# Designing an antibody Fv against general stress protein CsbD

The starting design was an antibody Fv of 241 residues, and it had no reliably predicted position on its target, general stress protein CsbD from the Bacteroidota/Chlorobiota group. All structures and binding outcomes here were computed, not measured.

Target sequence: MVMATEKMNEDWRRIRDQIKDIWDDADFDNKQMKRARGNFTKIVGLIHDKTEEPIEEIRRKMSAIL

Starting design: VH: QVQLVQSGAEVKKPGSSVKVSCKASGGSVSDSIVSWVRQAPGQGLEWMGWIIPIFNSTNYAQKFQGRVIITADESSNTAYMELNSLKSEDTAVYYCAKLDEYDYSRGSDNNVVLKFIWGQGTMVTVSS VL: DIVLTQTPLSLPVSLGDQASISCRSSQSLLDSDGETDLHWYLQKPGQSPKLLIYKVSNRASGVPDRFSGSGSGTDFTLKISRVEAEDLGVYFCSQLDDDMTLTFGAGTKLELK

Residues are numbered sequentially along each chain. Each variant was compared with the reference, meaning the best design up to that point.

1. We begin with heavy-chain Ile54 to Leu and Phe55 to Met, in CDR-H2, where neither original residue had dependable contacts. The pair was classed as neutral for predicted affinity and was not kept. Both positions stayed hydrophobic, and the pose stayed uncertain.

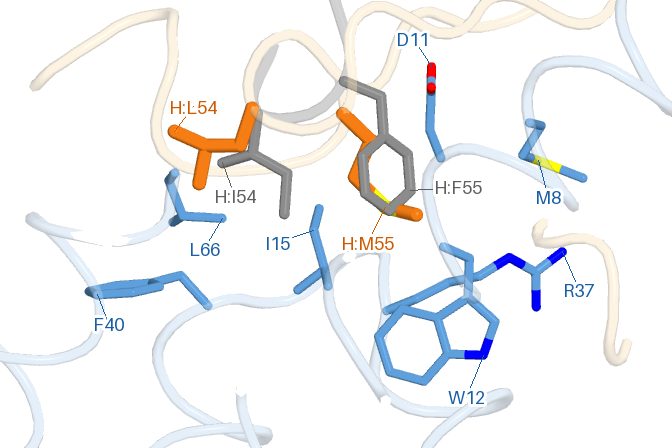
Heavy-chain Ile54 to Leu and Phe55 to Met, with old side chains gray, new ones orange, and target residues, including Met8, Ile15, Phe40 and Leu66, blue. In every panel, a dashed line is a polar contact in that particular model; the text follows the consensus of the predictions, so the two can differ.

2. Heavy-chain Ile54 to Ala came with light-chain Asp31 to Glu, in CDR-L1, again without known contacts. Together they weakened predicted binding. With no trustworthy pose, neither the loss of bulk nor the longer acid could be singled out.

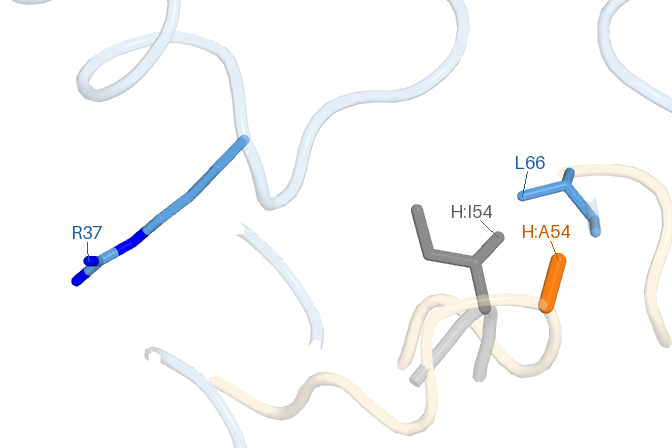
Heavy-chain Ile54 to Ala, with target Arg37 and Leu66.

3. Heavy-chain Asp31 to Tyr, in CDR-H1, and Leu99 to Trp, in CDR-H3, replaced two residues whose partners were unknown. Modelled binding was weaker than in the reference. The variant still lacked a settled position, leaving the cause open.

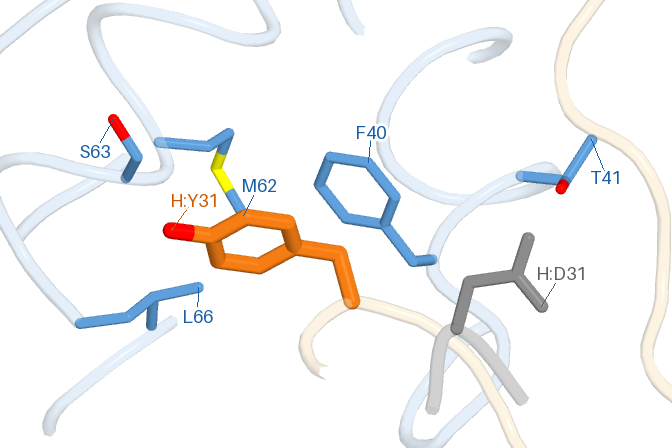
Heavy-chain Asp31 to Tyr, with target Phe40, Thr41, Met62, Ser63 and Leu66.

4. Light-chain Asp37 to Asn removed a CDR-L1 charge that had no established partner. The swap left predicted binding about unchanged. The pose remained unclear, and the starting design remained the reference.

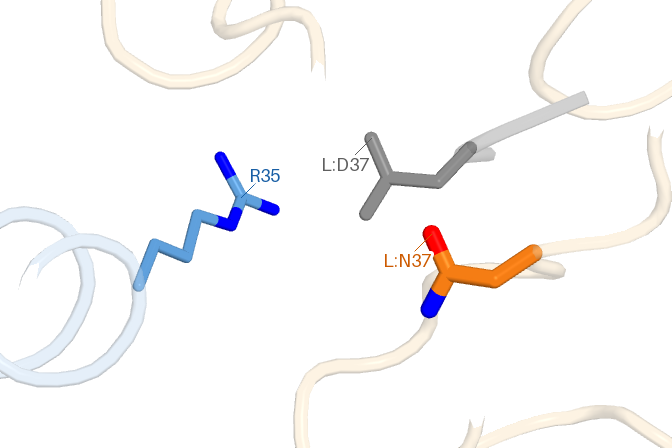
Light-chain Asp37 to Asn, with target Arg35.

5. Heavy-chain Glu101 to Asp shortened a CDR-H3 acid whose contacts could not be assigned. It was predicted to enhance affinity and became the reference. The Fv now had a defined pose, with Asp101 just brushing target Asn39 and Thr41. The shorter acid may have fitted better beside this target loop, though such light contact explained little.

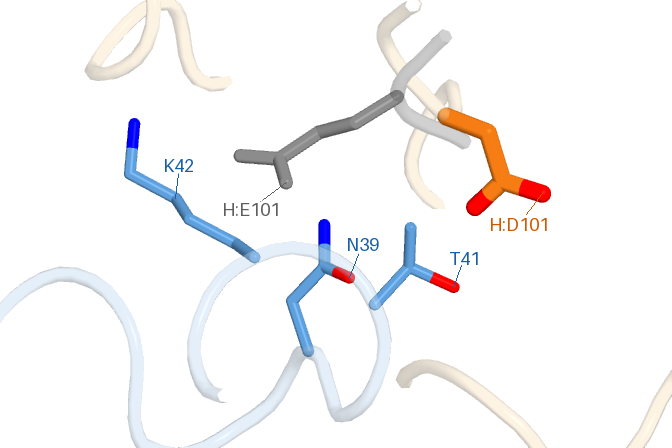
Heavy-chain Glu101 to Asp, with target Asn39, Thr41 and Lys42.

6. Heavy-chain Ile52 to Tyr, in CDR-H2, came with heavy-chain Leu99 to Pro. The isoleucine had rested against target Met8 and Gly38, the leucine against target Asn39. The pair strengthened computed binding, and both were carried forward. Tyr52 lay against target Arg37 and Gly38 and hydrogen-bonded to the Arg37 backbone, while Pro99 kept the Asn39 contact. Heavy-chain Asp31 also gained a salt bridge to target Arg59. Tyrosine plausibly suited the exposed backbone, and proline may have stiffened CDR-H3, but neither was tested alone.

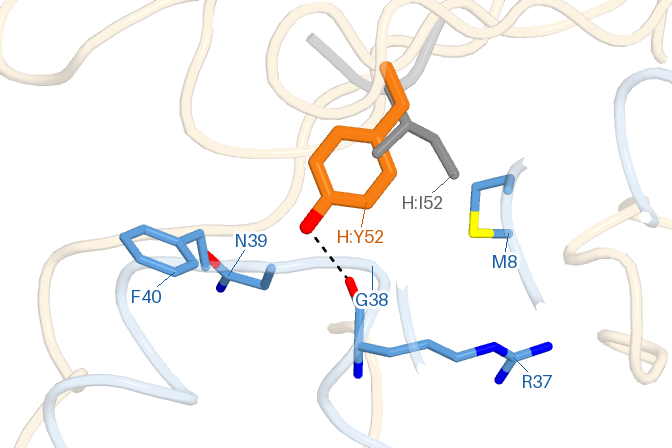
Heavy-chain Ile52 to Tyr, with target Met8 and Arg37 through Phe40.

7. Heavy-chain Arg106 to Val, in CDR-H3, was paired with light-chain Met100 to Gln, in CDR-L3. The arginine had no lasting contact, whereas the methionine lay against target Met8, Arg37 and Gly38. Predicted binding was weaker than in the reference. Val106 reached target Asp49, but Gln100 lost target Met8 and only grazed the other two. Lost hydrophobic packing was a plausible cause, although the swaps were not separated.

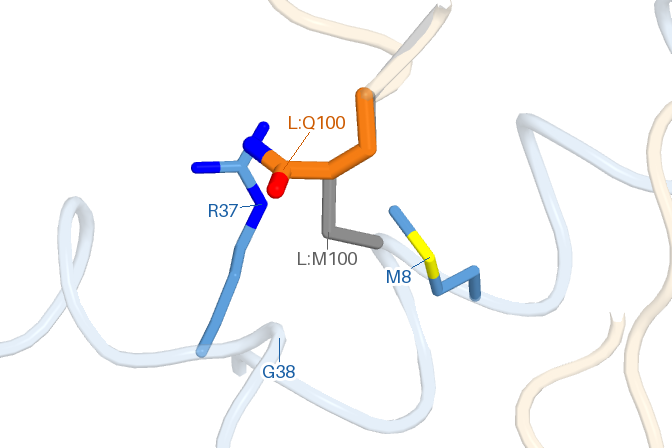
Light-chain Met100 to Gln, with target Met8, Arg37 and Gly38.

8. Heavy-chain Asp101 to Thr replaced an acid that now sat against target Thr41. The swap weakened modelled binding. The threonine leaned on target Asn39 instead, the pose shifted, and heavy-chain Phe55 lost target Met8, Asp11 and Trp12. This suggested that the aspartate helped position the Fv.

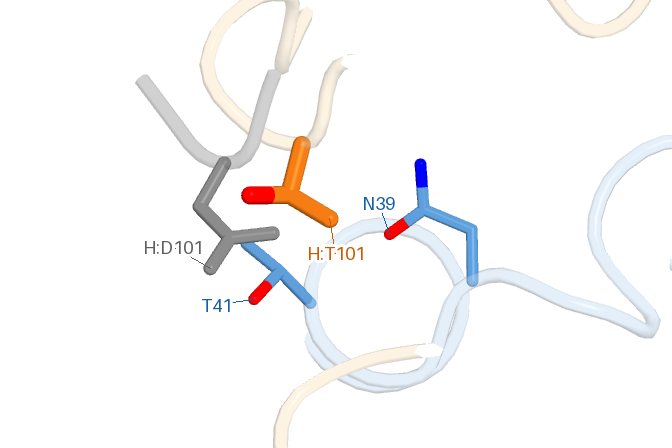
Heavy-chain Asp101 to Thr, with target Asn39 and Thr41.

9. Heavy-chain Asp109 to Asn neutralized a CDR-H3 residue that only skimmed target Gln32. The prediction classed it as affinity-reducing. Asn109 faintly touched target Lys42, while heavy-chain Asp100 lost its backbone hydrogen bond to target Asn39 and heavy-chain Tyr104 left target Ile55. The effect may have been indirect, through the shape of the loop.

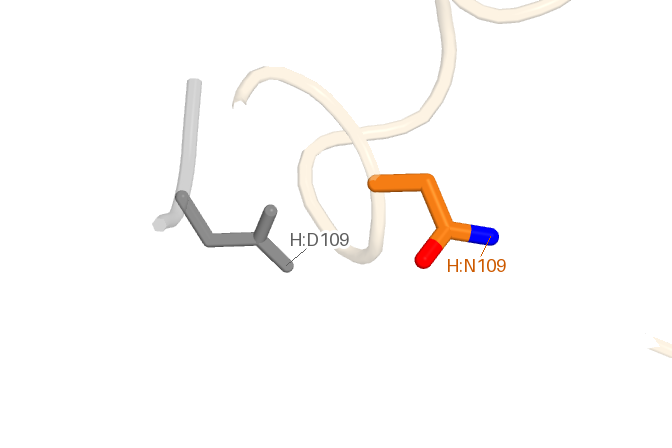
Heavy-chain Asp109 to Asn, with the old binder laid onto the new pose and no target residue near enough to draw.

10. Heavy-chain Phe55 to Tyr added a hydroxyl to a ring nestled among target Met8, Asp11, Trp12 and Ile15. This greatly weakened predicted binding. Of those partners the tyrosine kept only Ile15, and nearby heavy-chain Ser57 lost target Ala4 and Met8. The largely hydrophobic patch probably could not accommodate the polar tip.

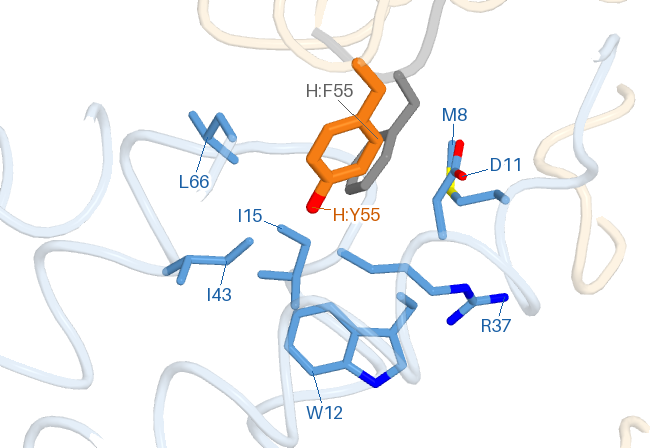
Heavy-chain Phe55 to Tyr, with target residues including Met8, Asp11, Trp12 and Ile15.

11. Heavy-chain Val112 to Tyr enlarged a CDR-H3 residue that touched target Gln32, Arg35 and Ala36. Computed binding was far stronger than in the reference, and this variant took its place. Tyr112 kept target Gln32, reached Leu46 and hydrogen-bonded to Asp49. Heavy-chain Tyr52 gained a hydrogen bond to the target Phe40 backbone, and heavy-chain Asp101 one to target Asn39. Heavy-chain Phe55 traded target Asp11 and Trp12 for Leu66. The tyrosine apparently spanned a gap that valine could not, offering a ring to the leucine and a hydroxyl to the acid.

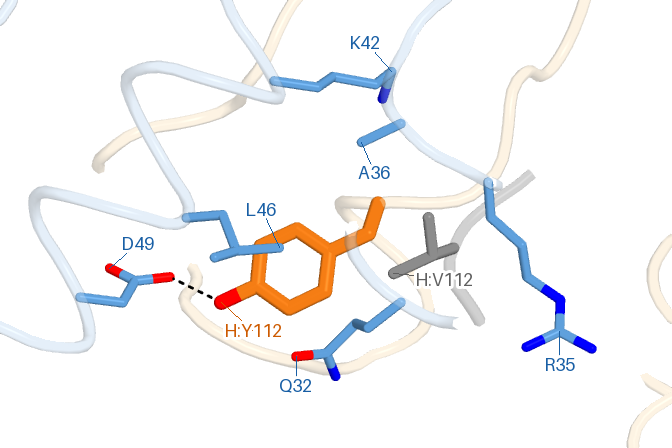
Heavy-chain Val112 to Tyr, with target Gln32, Arg35, Ala36, Lys42, Leu46 and Asp49.

12. Heavy-chain Asp101 to Thr was combined with heavy-chain Arg106 to Tyr. The aspartate had bonded to target Asn39 and touched Thr41, while the arginine had no regular partner. The swaps sharply weakened predicted binding. Thr101 hardly met target Asn39, Tyr106 found no stable contact, and the pose moved. The salt bridge from heavy-chain Asp100 to target Lys42 disappeared, as did the backbone hydrogen bond from heavy-chain Tyr102 to target Thr41. Disruption of this polar network was the likely cost.

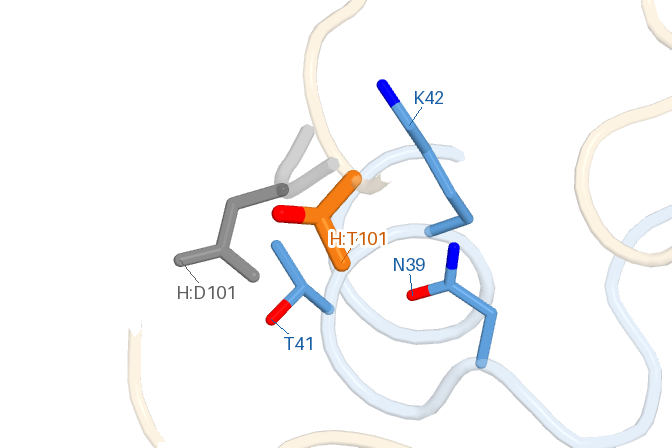
Heavy-chain Asp101 to Thr, with target Asn39, Thr41 and Lys42.

13. Heavy-chain Arg106 to Tyr was then made alone, replacing the same unengaged arginine. It was predicted to reduce affinity. Tyr106 settled against target Gly45 and Asp49, but the same bonds to target Lys42 and Thr41 were lost. The new contact seemed to come at the expense of more useful ones.

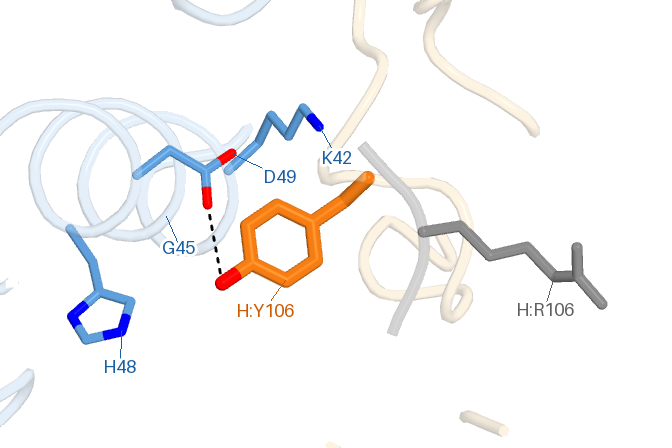
Heavy-chain Arg106 to Tyr, with the old binder laid onto the new pose beside target Lys42, Gly45, His48 and Asp49.

14. Heavy-chain Asp101 to Thr, on its own, replaced the acid beside target Asn39 and Thr41. It greatly weakened modelled binding. The threonine still touched Thr41 but made no hydrogen bond to Asn39, and heavy-chain Tyr52 lost its bond to that residue's backbone. This swap alone thus sufficed for a large loss, perhaps larger than in variant 8 because the aspartate now had a hydrogen bond to lose.

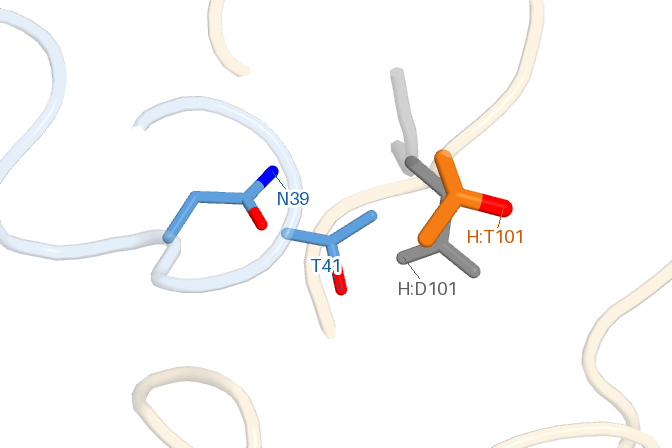
Heavy-chain Asp101 to Thr, with target Asn39 and Thr41.

15. Light-chain Glu35 to Asp shortened a CDR-L1 acid that lay against target Arg35. Predicted binding was about as strong as in the reference, which was retained. The aspartate formed a salt bridge with that arginine, possibly adding little because light-chain Asp31, Asp33 and Asp37 already paired with it.

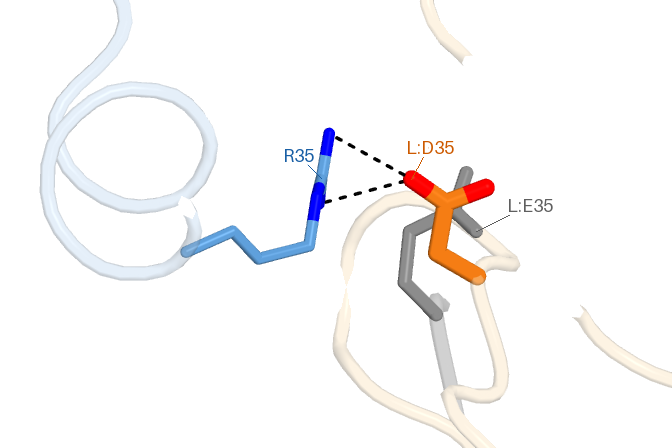
Light-chain Glu35 to Asp, with target Arg35.

The best design overall was variant 11, carrying heavy-chain Ile52 to Tyr, Leu99 to Pro, Glu101 to Asp and Val112 to Tyr. It had a confidently modelled interface and was predicted to bind far better than the start.

Final design: VH: QVQLVQSGAEVKKPGSSVKVSCKASGGSVSDSIVSWVRQAPGQGLEWMGWIYPIFNSTNYAQKFQGRVIITADESSNTAYMELNSLKSEDTAVYYCAKPDDYDYSRGSDNNYVLKFIWGQGTMVTVSS VL: DIVLTQTPLSLPVSLGDQASISCRSSQSLLDSDGETDLHWYLQKPGQSPKLLIYKVSNRASGVPDRFSGSGSGTDFTLKISRVEAEDLGVYFCSQLDDDMTLTFGAGTKLELK

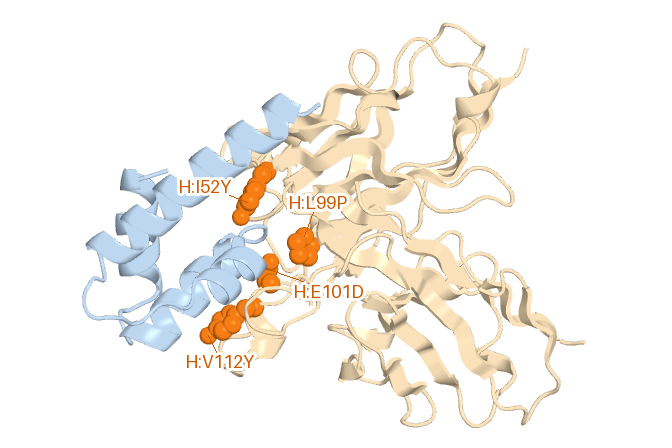
The whole final complex, with the target pale blue, the binder pale orange and the side chains that differ from the start as orange spheres.

What, then, did this target want? The predictions favored a binder that gripped target Arg37 through Lys42 with hydrogen bonds, many involving backbone. On the heavy chain, that meant tyrosine at 52, introduced together with proline at 99, and a short acid at 101, supported by Asp31, Asp100 and Tyr102. They also favored tyrosine at heavy-chain 112, reaching target Leu46 and Asp49, and a nonpolar ring at heavy-chain 55, against target Ile15, Phe40 and Leu66. The light chain supplied acids around target Arg35 and a methionine at 100 against target Met8.

The predictions argued against tyrosine at heavy-chain 55 or 106, threonine at 101 and asparagine at 109, and less certainly against glutamine at light-chain 100. Even CDR-H3 residues that scarcely met the target mattered, and a new contact did not by itself improve predicted binding.